The target was a peptidoglycan-binding protein from an unclassified Streptomyces, and its sequence here may represent just one domain. The binder was a helical minibinder of 94 residues.

Target sequence: MLRQGDSGPAVVELQQRLAQLSLYRGRADGRYDGDVADAVRTFQSWTGVDSDPPGVYGAPTRRALESMTRQP

Starting binder sequence: MSYEREIDRLIELIRENPNGSREVIEEILTGLEDLLESAEERMEEHPSEAAEQLVQQLRFLIIAARRLKKNPEQKFEPIEEYLQNAKEVVRRLQ

Folding the sequences together gives this model.
Amino acid sequence: MLRQGDSGPAVVELQQRLAQLSLYRGRADGRYDGDVADAVRTFQSWTGVDSDPPGVYGAPTRRALESMTRQP
Amino acid sequence: MSYEREIDRLIELIRENPNGSREVIEEILTGLEDLLESAEERMEEHPSEAAEQLVQQLRFLIIAARRLKKNPEQKFEPIEEYLQNAKEVVRRLQ
């Protein structure tokens, strides 16, 4: 589970996958900031994922995002 | 198919109908499905990173449009933005 304030290689992968869908335009710098949270929230809203808190990248959101993107 | 011309048509449709009726949403969805079918054929015949990205983006847009059809209170604004992004990917197919 990743959320605002987290950092590391899992956040880099998240940023790269969100960029594939043009939901994130920043650098894949491994920092889960407000722009990453907004992109996750947008993804959740458009795909109907509601089992994670808005802007929080939990297992349900990750499964959906990974099904729609290629591993970077 | 001229992907850029068809994407421009969908963007204009959104701009001309900012409150979005069911009929407008259905026409957008039909156009997206036609684009996806063509992009999938292109990917099968001439695989490329750009074609793959276009297929991914069109599949995401179709999911979003289907949800908009079920929840018509939502606005078209995010769909137009993502169509502009897809147009940039189309330019890399050359």

The site on the target comprised A19, Q20, L21, F43, S45, W46, T47 and M68 in helices, and S22, L23, R25, G48 and R70 in loops. The starting binder met it with helices 3 and 4. Each candidate was made from the best design so far, called the reference, and compared with it. All structures and binding effects described here were computed, and none was measured in an experiment.

## Candidate 1: N85I

N85I, in binder helix 4, raised the predicted affinity. The asparagine had rested against target S22 and hydrogen-bonded to target R25, whereas isoleucine kept only the S22 contact. Elsewhere, binder L61 came to lie against target W46, and binder R67 lost its hydrogen bond to the backbone of target S45. Exposed hydrogen bonds compete with water, so a nonpolar contact may have been worth more here. N85I was carried forward.

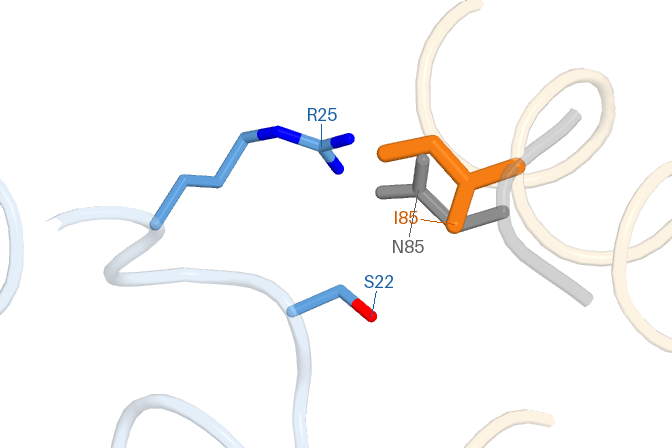
N85I near target S22 and R25, with the old side chain in gray, the new one in orange and target residues in blue. Throughout, dashed lines are the polar contacts of just the one model drawn; the text follows the consensus of the predictions, so the two can differ.

## Candidate 2: I85F

With I85F, the design ranked about level with the reference. The larger ring reached target R25 as well as S22, and binder R67 regained its hydrogen bond to the target S45 backbone. These additions brought no net advantage, and isoleucine stayed.

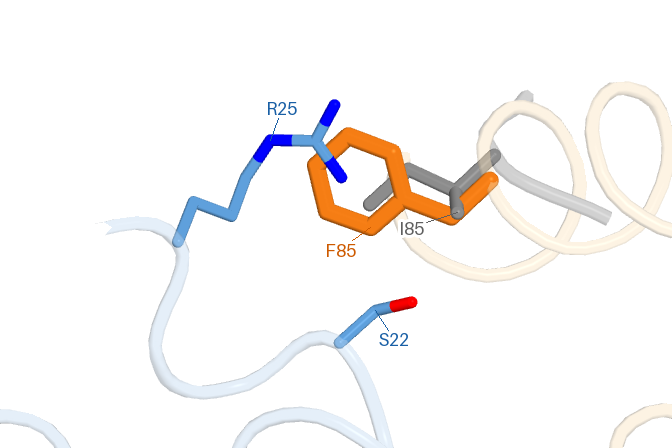
I85F beside target S22 and R25.

## Candidate 3: L61D and Q74A

Together, L61D and Q74A were predicted to diminish binding greatly, and the complex could not be modelled with confidence. Binder L61, in helix 3, had touched target W46, while Q74 lay in a binder loop without lasting target contact. Placing a charge beside the tryptophan was a plausible cause, but neither substitution was tested alone. Both were discarded.

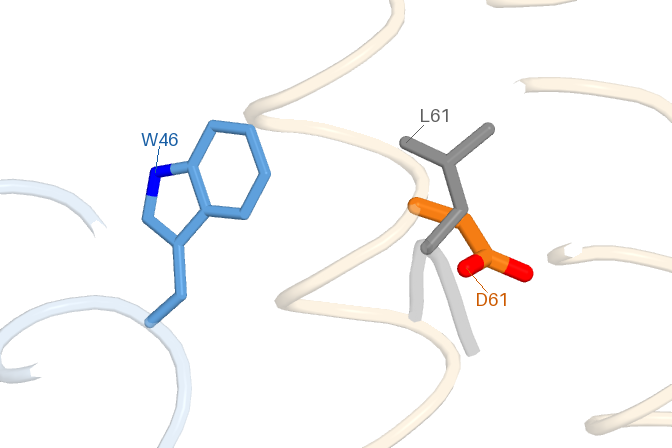
L61D and the target's W46.

## Candidate 4: I85M

The modelled interaction was essentially unchanged by I85M. Methionine lay against target S22 just as isoleucine had. Branched, aromatic and flexible nonpolar residues had now performed alike at this position, suggesting that their shape mattered little. The reference kept I85.

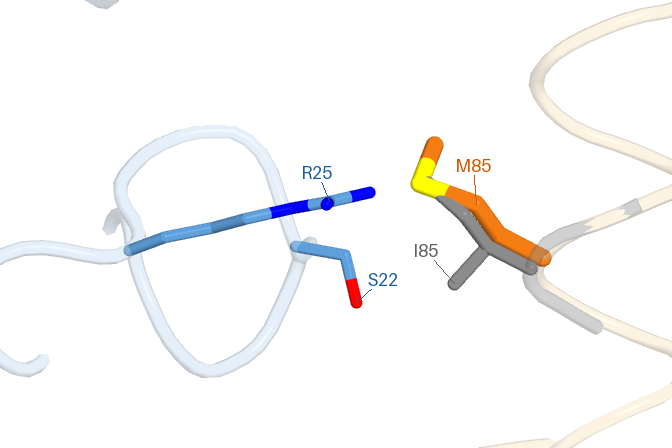
I85M with target S22 and R25.

## Candidate 5: Q56D and F60M

Pairing Q56D with F60M, both in binder helix 3, left the predicted affinity about where it was. Q56 had hydrogen-bonded to target Q20, but the shorter aspartate only grazed target Q20, L21, M68 and R70. F60 had nestled among target L21, L23, F43, W46 and T47, and methionine kept this largely hydrophobic setting while exchanging T47 for M68. The substitutions could have been individually neutral or could have offset each other. Neither was kept.

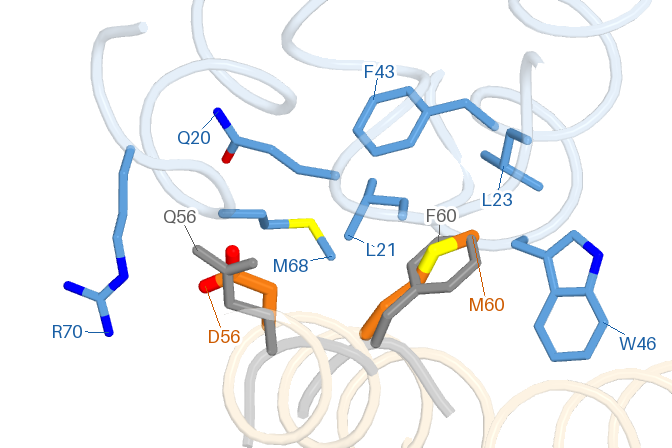
F60M and Q56D among target Q20, L21, L23, F43, W46, M68 and R70.

## Candidate 6: Q56N

Q56N ranked neither higher nor lower. One methylene shorter than glutamine, asparagine lost the hydrogen bond to target Q20 and merely brushed target Q20, L21 and M68. Binder E88 meanwhile formed a salt bridge with target R25. The Q20 bond appeared dispensable, although the new bridge may have masked its loss. The reference was unchanged.

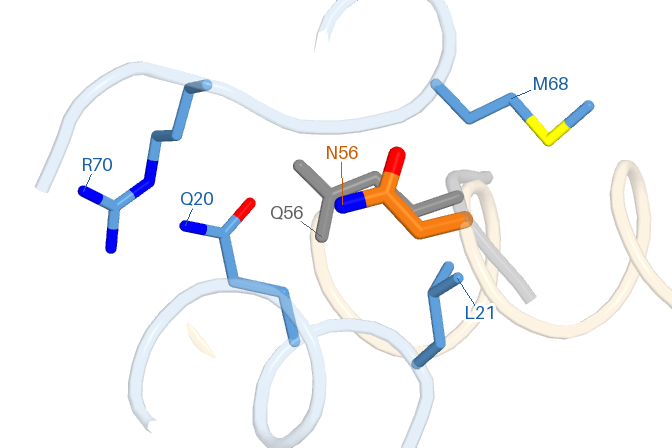
Q56N near target Q20, L21, M68 and R70.

## Candidate 7: Y82L

The modelled interaction became weaker with Y82L, in binder helix 4. Tyrosine had leaned on target W46, and with leucine no reliable binding arrangement emerged. The broad aromatic ring may have supported the tryptophan in a way that leucine could not, though the uncertain structure left this unconfirmed. Y82 was retained.

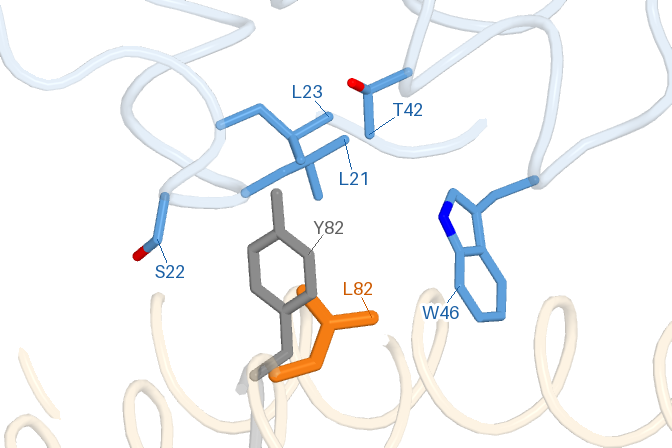
Y82L alongside target L21, S22, L23, T42 and W46.

## Candidate 8: P78M

P78M, also in binder helix 4, had no appreciable effect on predicted binding. Both proline and methionine touched target W46, and the hydrogen bond from binder R67 to the target S45 backbone returned. The longer side chain found no additional partner, and the substitution was not adopted.

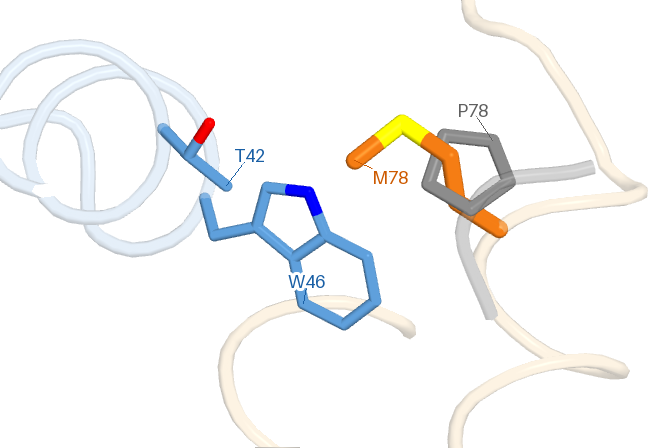
P78M next to target T42 and W46.

## Candidate 9: E41R

Reversing a charge in binder helix 2 with E41R left the ranking much the same. Neither glutamate nor arginine made sustained contact with the target, consistent with a position outside the interface. E41 remained.

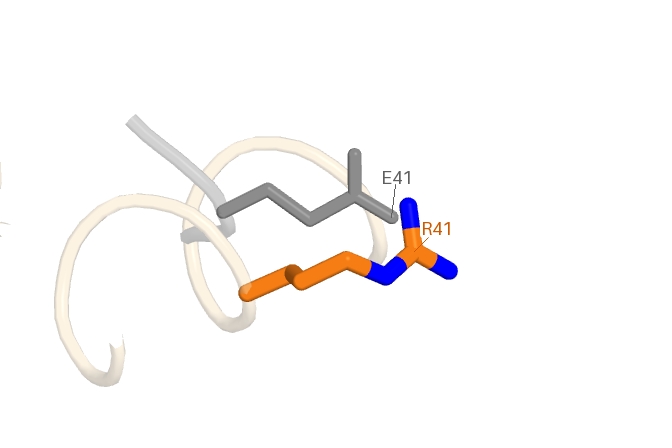
E41R, with no target residue close enough to be drawn.

## Candidate 10: F60L

Predicted affinity was much higher with F60L. Like phenylalanine, leucine sat among target L21, L23, F43 and W46, but it touched target M68 in place of T47. Binder L61 also came away from target W46.

The compact leucine may have fitted this hydrophobic patch better than a rigid ring. Methionine had reached the same partners without a gain, albeit alongside Q56D, so the contacts alone did not explain the size of the effect. This candidate became the reference.

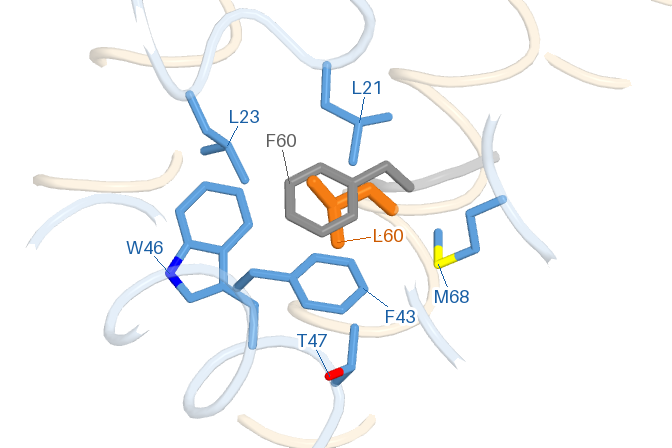
F60L surrounded by target L21, L23, F43, W46, T47 and M68.

## Candidate 11: I63M

I63M, a turn farther along binder helix 3, was predicted to boost binding. Both side chains lay against target T47 and M68, while binder R67 gained a contact with target W46. Methionine is unbranched, flexible and well suited to helices, and it may have settled more easily against the same partners. It joined I85 and L60 in the reference.

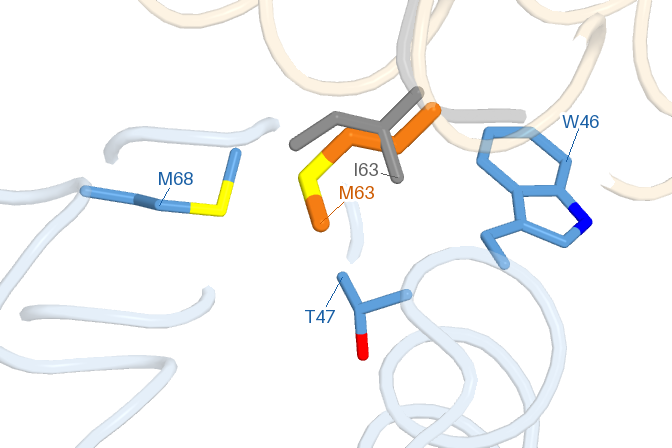
I63M beside target W46, T47 and M68.

## Candidate 12: E49D and Q56L

The combination of E49D and Q56L, both in binder helix 3, ranked higher. Position 49 had no persistent target contact before or after. At position 56, leucine gave up the hydrogen bond to target Q20 and only skimmed target Q20, L21 and M68. A nonpolar residue might have suited the rim of the hydrophobic patch, but such light contact explained little, and neither substitution could be credited separately. Both were carried forward.

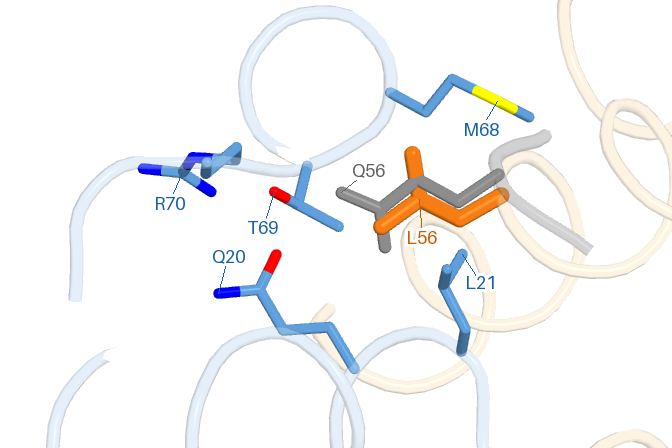
Q56L near target Q20, L21, M68, T69 and R70.

## Candidate 13: A64Q

A64Q, in binder helix 3, made the modelled interaction far weaker. Glutamine touched target W46 as alanine had, but binder R67 lost its contact with target T47. The polar amide may have been poorly accommodated against the tryptophan, disturbing the neighbouring arginine. The substitution was rejected.

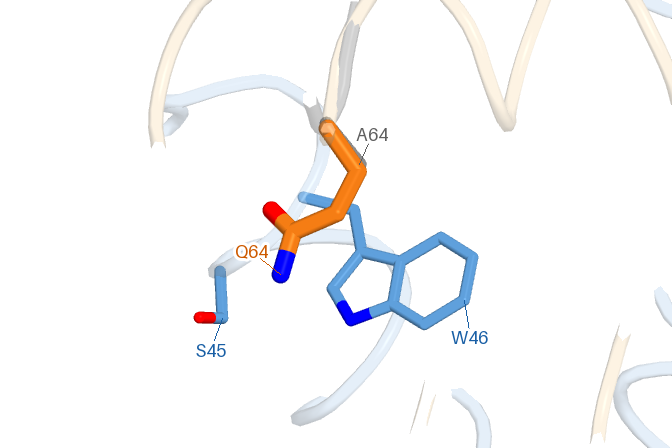
A64Q with target S45 and W46.

## Candidate 14: A64G

Predicted affinity was lower with A64G. Without the alanine methyl group, the position scarcely reached target W46, and a renewed contact between binder L61 and that tryptophan did not make up the difference. Glycine also tends to destabilize helices, which may have contributed. Alanine stayed.

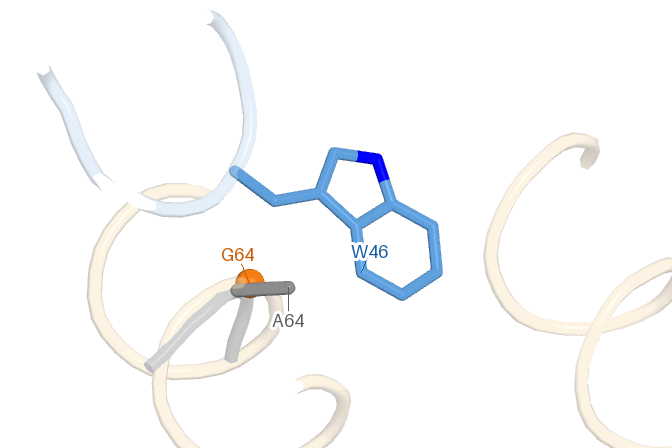
A64G facing target W46.

## Candidate 15: A64K

A64K ranked about the same as the reference. Lysine maintained the contact with target W46, which binder L61 also touched, while binder Y82 drew away from target S22 and L23. This tolerance argued against size alone as the problem with glutamine. Lysine may have laid its hydrocarbon stem on the ring with its charge in water, although the contacts did not establish this. It was not adopted.

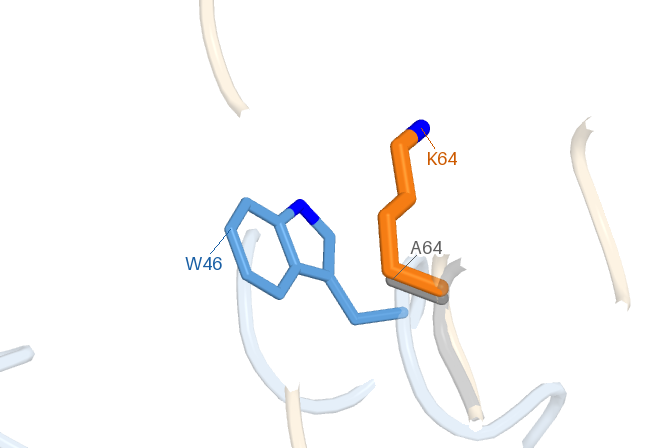
A64K and the target's W46.

## Candidate 16: R59M

R59M, in binder helix 3, was predicted to diminish binding. Arginine had made only glancing contact with target M68, and methionine had no regular target partner. The adjacent binder L60 lost its contact with target F43, suggesting an indirect effect on how the helix sat in the hydrophobic patch. R59 was kept.

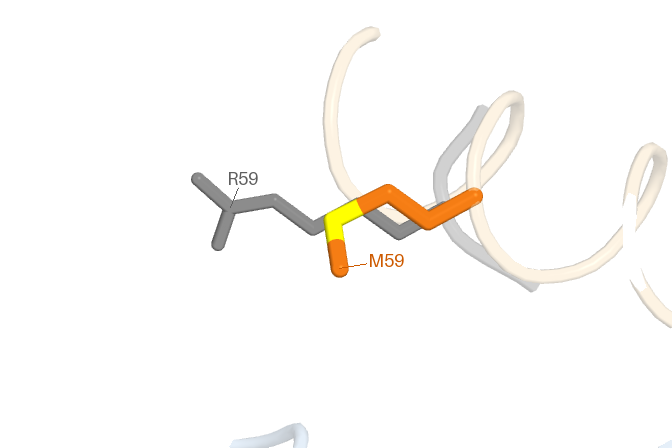
R59M, with no target residue near enough to appear.

## Candidate 17: P78V

With P78V, the design ranked lower. In this reference the proline only just reached target W46, and valine made fuller contact, so the contacts did not account for the decline. Valine's branching near the backbone may have suited binder helix 4 poorly, whereas unbranched methionine had been tolerated in an earlier reference. P78 remained.

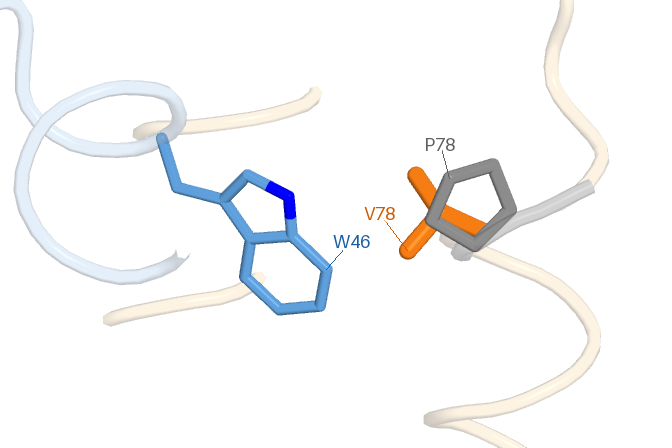
P78V beside target W46.

## The resulting design

The best design overall was candidate 12, which carried E49D, Q56L, F60L, I63M and N85I. It ranked far higher than the starting binder, and its interface was predicted with confidence.

Final binder sequence: MSYEREIDRLIELIRENPNGSREVIEEILTGLEDLLESAEERMEEHPSDAAEQLVLQLRLLIMAARRLKKNPEQKFEPIEEYLQIAKEVVRRLQ

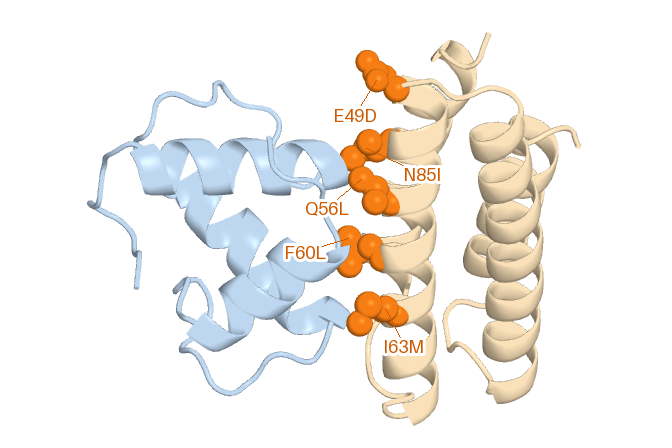
The final complex, with the target in pale blue, the binder in pale orange and the side chains that differ from the start as orange spheres.

## What the target wanted from a binder

The predictions favored a nonpolar centre on binder helix 3. Leucine at 60 suited the patch formed by target L21, L23, F43, W46 and M68, methionine at 63 covered target T47 and M68, and alanine at 64 met target W46. From helix 4, the aromatic Y82 lay against target L21, S22, L23 and W46 and hydrogen-bonded to the L21 backbone. Nonpolar residues were favored at binder position 85, although I85 was not among the final contacts.

Polar contacts ringed this centre, though their individual worth was untested. Binder E52 and E88 formed salt bridges with target R70 and R25, respectively, and binder Q53 and Q57 hydrogen-bonded to target S22. Binder R67 bonded to the target S45 backbone while resting on target W46, T47 and G48.

On the binder, the predictions disfavored glutamine or glycine at 64, leucine at 82, valine at 78, methionine at 59, and the pairing of L61D with Q74A. They favored side chains that fitted closely around target W46 and its hydrophobic neighbours, and an added contact was not in itself enough to raise predicted affinity.